Q: The target is a bacterial polymer-forming cytoskeletal protein: MAGRSNRGPSEGYRNMSTATTIIEGMVMEGKLDAGEAPVLIAGHFTGELNAVEVILDPTGVFNGQINARRVELSGNFNGKLITEELTVGSTAVIDGDLKSNALVIELGAEVSGTIGRKS

The starting design is a 70-residue minibinder: MKKIYRIPIKFEGGDRLEIEIDDETLSKLAEKNEPYKVKLELSNGEIAYVEVYGDKDRPHVQIRFEDEEQ

Predicted structure:
Amino acid sequence: MAGRSNRGPSEGYRNMSTATTIIEGMVMEGKLDAGEAPVLIAGHFTGELNAVEVILDPTGVFNGQINARRVELSGNFNGKLITEELTVGSTAVIDGDLKSNALVIELGAEVSGTIGRKS
Amino acid sequence: MKKIYRIPIKFEGGDRLEIEIDDETLSKLAEKNEPYKVKLELSNGEIAYVEVYGDKDRPHVQIRFEDEEQ
């Protein structure tokens, strides 16, 4: 076998060992600049989040603003987000202003507020 | 018995779109492997492409924006 199972992370799993994770039950407030590290939110976050990639788990609650390149929302989001790509999962409850150049909204999601382009 | 999805979309410029689609129609879209497509010319001058996919495990709506050619 030509060792394809041993290739780098881009062919296997996301580099989750460097992710910033807010676990279920955790409550955080403030500003988080995650740089290149992905951010996974399963708990409660209020404030401003800057990252390349943000994942809001079904258990997660976010209030405030997200600035990212890619965002996946499956939990409760309230506020504003600006991104290049947005995926809204079927379990998501969204209220606010969503600015993205490309959006995917799974059926079942609840979306209130406005949708516009990132300019 | 039928499940009906109702997805209201309010665009930043004030335009709105409401997508209403039932399971039977989603199944037909999935069977044809062809999404329902519409191009919207919004009142603020933006163009949005909206596509409805009936994928068996992941029915969804895709929205993409672009500027008009100058």

How does it sit on the target?

A: Binder residues 59 to 65, mostly in its fifth strand, pair with target residues 101 to 107 through backbone hydrogen bonds. Binder Lys10 and Glu12 bond to the backbone of target Ile115, while binder Tyr5, Ile7, Leu26 and Pro59 gather around target Leu107. Salt bridges join binder Glu12, Arg58 and Asp67 to target Lys99, Glu106 and Arg117, respectively. All structures and binding changes here are computed, and none is confirmed by measurement.

Q: Binder Arg64 only grazes target Asn101 and Ala102. Does Arg64 to Met leave binding intact?

A: Yes, predicted binding is essentially untouched. Methionine settles against target Ala102, apparently too small a gain to matter. The starting design remains the baseline.

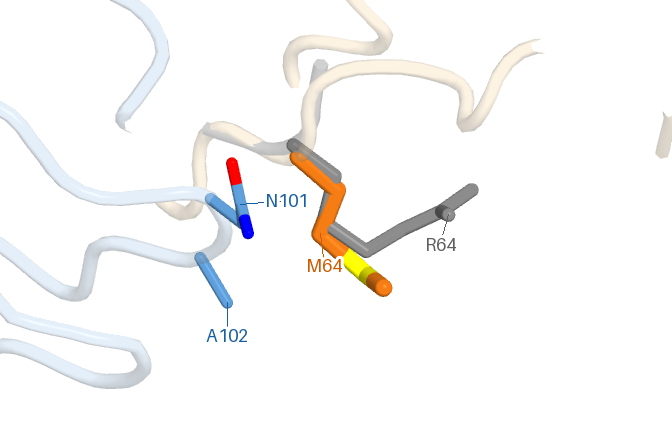
Arg64 to Met near target Asn101 and Ala102, with the old side chain gray, the new one orange and target residues blue. Each close-up shows one of several predicted models, with close polar atoms joined by dashes; the text follows the consensus of the predictions, so the two can differ.

Q: Binder Glu46 lies against target Arg117, and binder His60 against target Val104 and Glu106. Would I regret ordering Glu46 to Leu with His60 to Arg?

A: No, predicted binding improves, and this becomes the baseline. Both positions keep their partners, although binder Phe65 loses its hydrogen bond to target Asn101 and its contact with target Leu103. Arginine may suit the acidic Glu106, and leucine the hydrocarbon stem of Arg117, but neither swap can be credited separately.

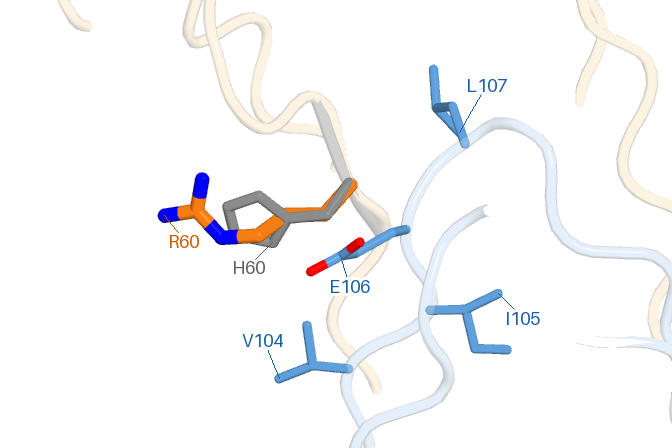
His60 to Arg beside target Val104 through Leu107.

Q: Binder Gln62, in the fifth strand, rests on target Val104. Is Gln62 to Val expected to keep, gain or lose binding?

A: It is expected to keep it. Valine touches the same residue, so either side chain seems adequate. The baseline stays.

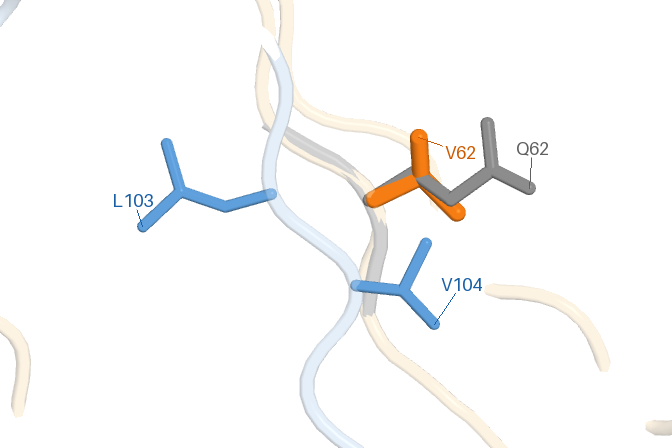
Gln62 to Val beside target Leu103 and Val104.

Q: Binder Pro59, in a loop, touches target Leu107 and bonds to its backbone, while binder Arg60 covers target Val104 and Glu106. Would Pro59 to Ala with Arg60 to Ala hurt binding?

A: Yes, it's predicted to hurt badly, so both are dropped. Ala59 keeps proline's contacts, while Ala60 loses target Val104. That loss could contribute, as could a loop loosened by removing proline's ring.

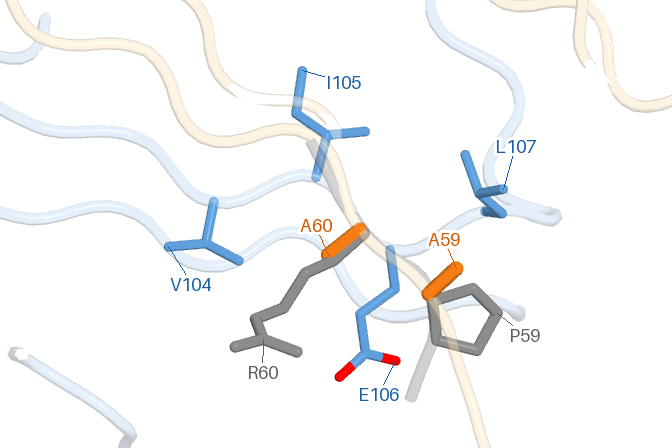
Pro59 to Ala and Arg60 to Ala near target Val104 through Leu107, with the old binder laid onto the new pose.

Q: Binder Leu40, in the third strand, has no lasting contact with the target. Does Leu40 to Arg leave binding intact?

A: Yes, the prediction is about the same, and the baseline holds. Arginine doesn't engage the target either. Elsewhere, binder Ile63 gains target Ile115 and binder Leu26 loses target Leu107, changes that may offset each other.

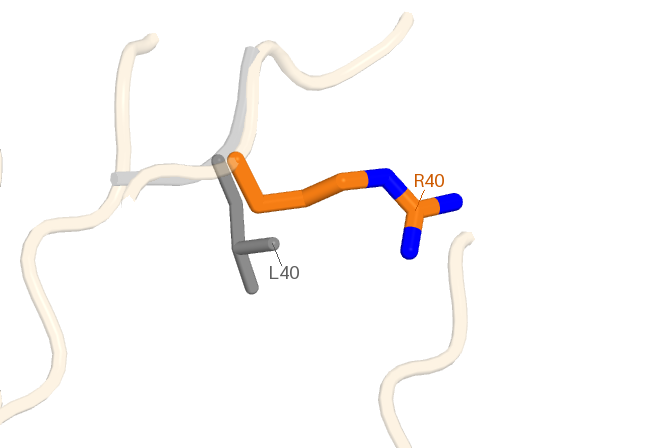
Leu40 to Arg, with no target residue close enough to draw.

Q: In the binder's first strand, Ile7 leans on target Leu107 and Ile9 just brushes target Ile115. Would I regret Ile7 to Asp with Ile9 to Trp?

A: Probably; computed binding gets far worse, and neither is kept. Trp9 reaches target Ile105 and Ile115, but Asp7 loses hold of the target. Among other shifts, binder Asp67 loses its salt bridge. A charge in this greasy patch may be costly, or tryptophan may be too bulky.

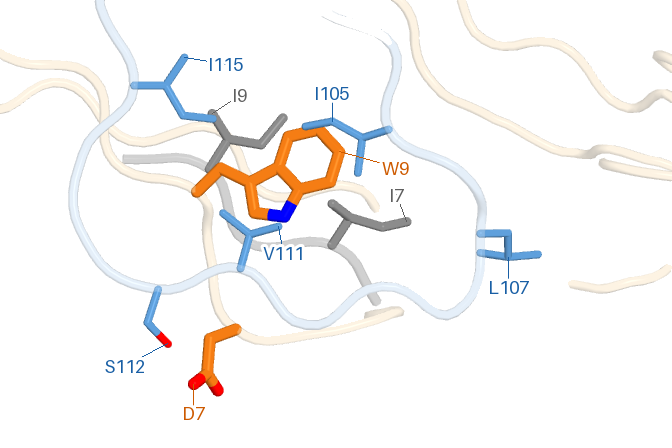
Ile7 to Asp and Ile9 to Trp among target Ile105, Leu107, Val111 and Ile115.

Q: Binder Phe11 skims target Thr114 and Ile115, and binder Asp67 forms a salt bridge with target Arg117. Should Phe11 to Ser with Asp67 to Tyr keep, gain or lose binding?

A: A large loss is predicted, so the baseline stands. Ser11 still skims Ile115, Tyr67 lies against Arg117 without the charge pairing, and binder Ile7 shifts from target Leu107 to Ile105. The lost salt bridge or the lost phenylalanine bulk could be responsible.

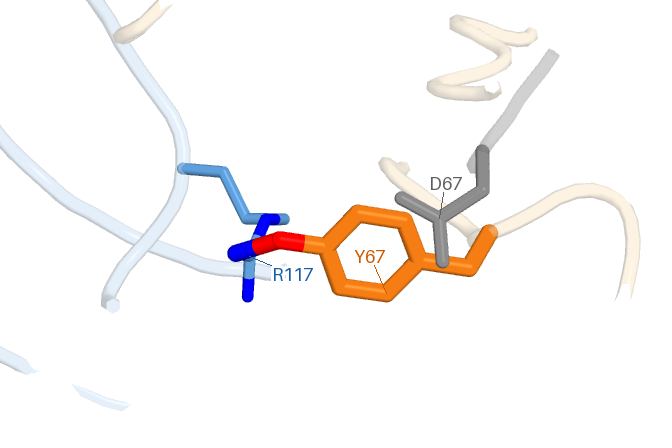
Asp67 to Tyr beside target Arg117.

Q: Binder Pro59 sits on target Leu107, and binder Arg60 on target Val104 and Glu106. Would Pro59 to Tyr with Arg60 to Lys hurt?

A: Yes, modelled binding falls sharply, and the pair is discarded. Both positions keep their contacts, but binder Leu26 slips off target Leu107, and binder Arg58 no longer rests against target Glu106. Lysine preserves the charge, so suspicion falls on losing proline, though this round doesn't isolate it.

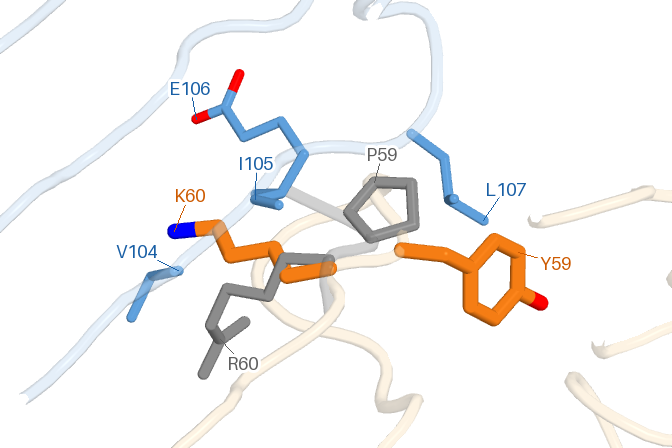
Pro59 to Tyr and Arg60 to Lys beside target Val104 through Leu107.

Q: Binder Lys10 touches target Thr114 and bonds to the backbone of target Ile115. Does Lys10 to Arg leave binding intact when paired with Arg60 to Ser, over target Val104 and Glu106?

A: Yes, predicted binding hardly moves, so the baseline is unchanged. The backbone bond survives, while the Thr114 and Val104 contacts go. Arg60 thus looks replaceable, at least alongside Arg10, which points further toward Pro59 as the cause of the earlier losses at that loop.

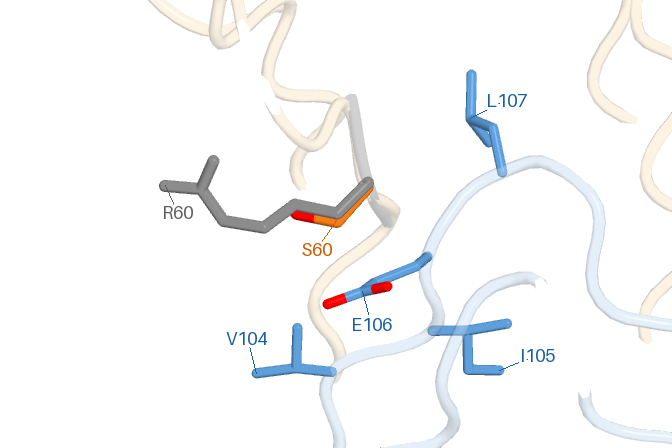
Arg60 to Ser beside target Val104 through Leu107.

Q: Binder Ile63 nestles against target Leu103 and pairs with its backbone. Is Ile63 to Arg a swap I'd regret?

A: Probably; predicted binding is far worse, and isoleucine stays. The variant has no reliable placement on the target, so its contacts can't be read. A long, charged side chain plausibly disrupts this hydrophobic part of the strand pairing.

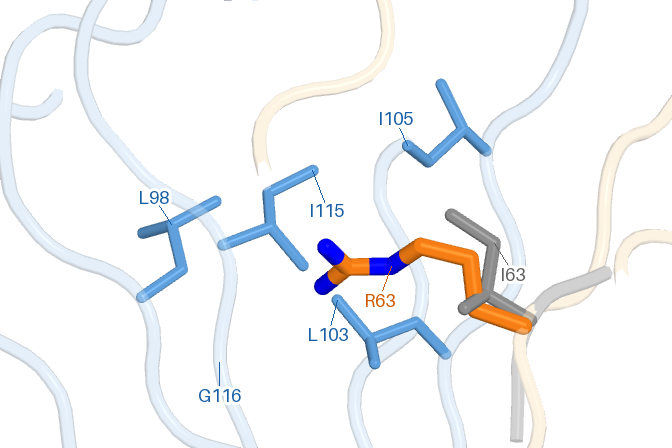
Ile63 to Arg near target Leu103, Ile105 and Ile115, with the variant laid onto the earlier design's pose.

Q: Binder Tyr5 presses on target Leu107, and binder Phe11 lightly meets target Thr114 and Ile115. Is Tyr5 to Lys with Phe11 to Val likely to keep, gain or lose binding?

A: It is predicted to lose a great deal, so neither carries forward. Again, no trustworthy bound arrangement emerges. Removing two aromatic rings may weaken the interface or the binder's own fold.

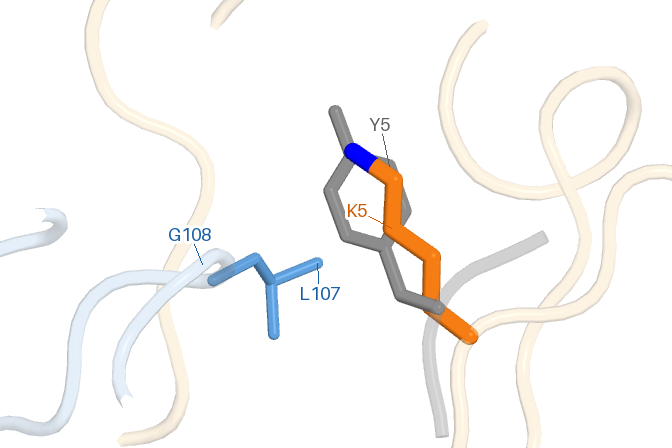
Tyr5 to Lys near target Leu107 and Gly108.

Q: Would Tyr5 to Gln alone, at that same contact with target Leu107, hurt?

A: Yes, it's predicted to hurt, so tyrosine stays. Glutamine still touches Leu107, and binder Phe65 regains its bond to target Asn101. The contacts alone don't explain the loss, but a broad ring probably covers leucine better than a polar amide does.

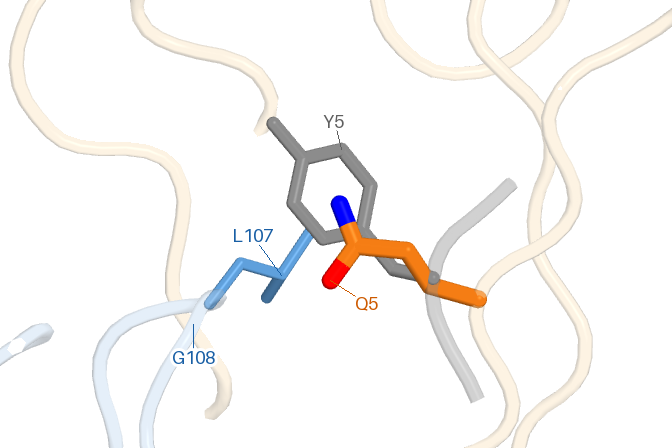
Tyr5 to Gln near target Leu107 and Gly108.

Q: Binder Ile7 also meets target Leu107. Does Ile7 to Leu leave binding intact?

A: Yes, and predicted binding improves, making this the baseline. Leu7 lies against target Ile105 and Val111 instead. Branching farther from the backbone may let it fit this hydrophobic patch better.

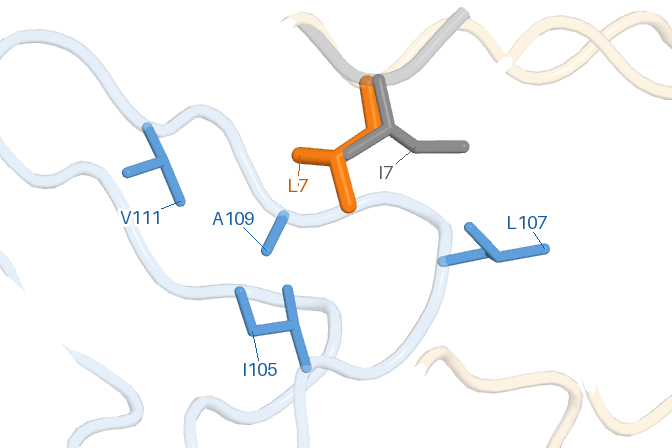
Ile7 to Leu among target Ile105, Leu107, Ala109 and Val111.

Q: Binder Ile9 scarcely reaches target Ile115, and binder Leu40 stays clear of the target. Would I regret Ile9 to Leu with Leu40 to Arg?

A: No, computed binding improves, and both join the baseline. Leu9 brushes target Ile105 and Ile115, while Arg40 makes no stable contact. Leu40 to Arg was neutral on an earlier baseline, which hints at Leu9, but such light contacts explain little.

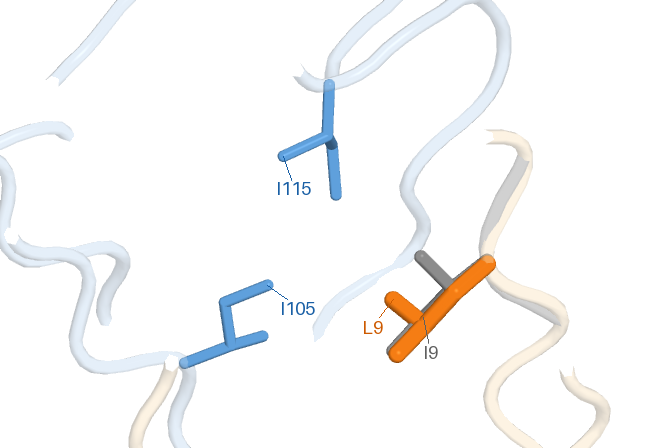
Ile9 to Leu near target Ile105 and Ile115.

Q: In this baseline, binder Leu7 touches target Ile105, Leu107 and Val111. Should Leu7 to Met keep, gain or lose binding?

A: It is expected to lose binding, so leucine remains. Methionine keeps the first two contacts but misses Val111, suggesting that its flexible, unbranched chain fills the patch less well.

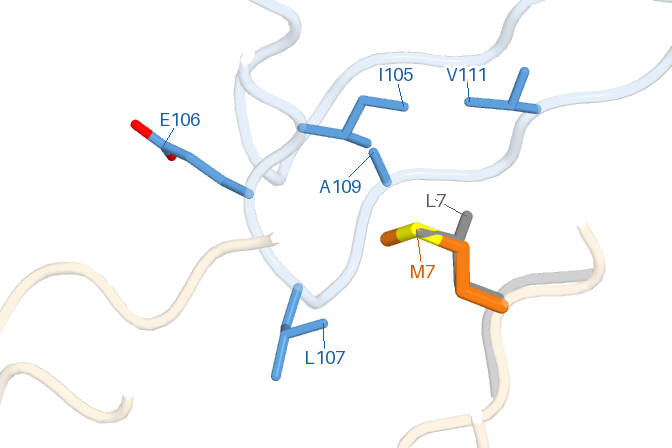
Leu7 to Met among target Ile105, Leu107 and Val111.

Q: Binder Asn44 and Asp57 sit in loops without a persistent target contact. Would Asn44 to Asp with Asp57 to Gly hurt?

A: No, no real effect is predicted, probably because neither new residue engages the target. The baseline stays.

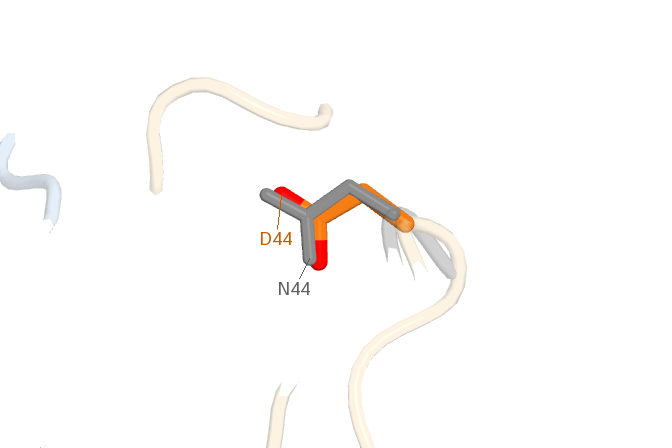
Asn44 to Asp, with no target residue close enough to draw.

Q: Which design comes out best overall?

A: The one carrying Ile7 to Leu, Ile9 to Leu, Leu40 to Arg, Glu46 to Leu and His60 to Arg. Its interface is confidently modelled, and its predicted binding is far better than the starting design's: MKKIYRLPLKFEGGDRLEIEIDDETLSKLAEKNEPYKVKRELSNGLIAYVEVYGDKDRPRVQIRFEDEEQ

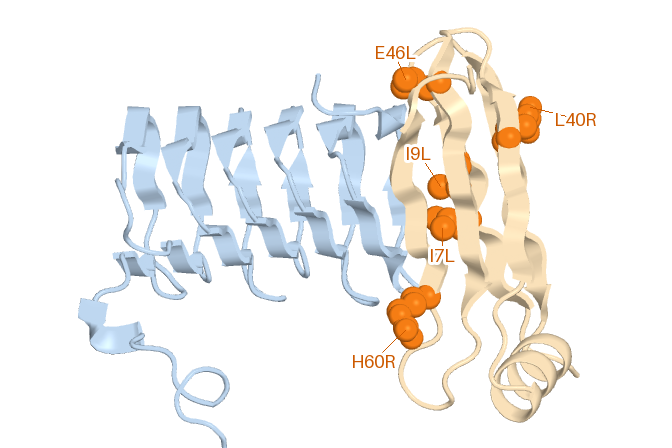
The final complex, with the target pale blue, the binder pale orange and side chains that differ from the start as orange spheres.

Q: What does this target want from a binder?

A: The predictions favor backbone pairing supported by hydrophobic side chains. Binder positions 59, 61 and 63 bond to target Leu107, Ile105 and Leu103, and binder positions 10 and 12 to target Ile115. Around those bonds, they favor tyrosine at binder position 5 over target Leu107, leucine at 7 reaching target Ile105 and Val111, and isoleucine at 63 against target Leu103.

Less certainly, since the evidence comes from paired swaps, they favor binder Leu9, Phe11, Pro59, the Leu46 and Arg60 combination, and an acidic residue at 67 facing target Arg117. Binder positions 40, 44, 57, 62 and 64 tolerate the swaps tried. The predictions argue against putting charged or polar side chains on the hydrophobic patch, replacing the loop proline, or assuming that one greasy side chain fits as well as another.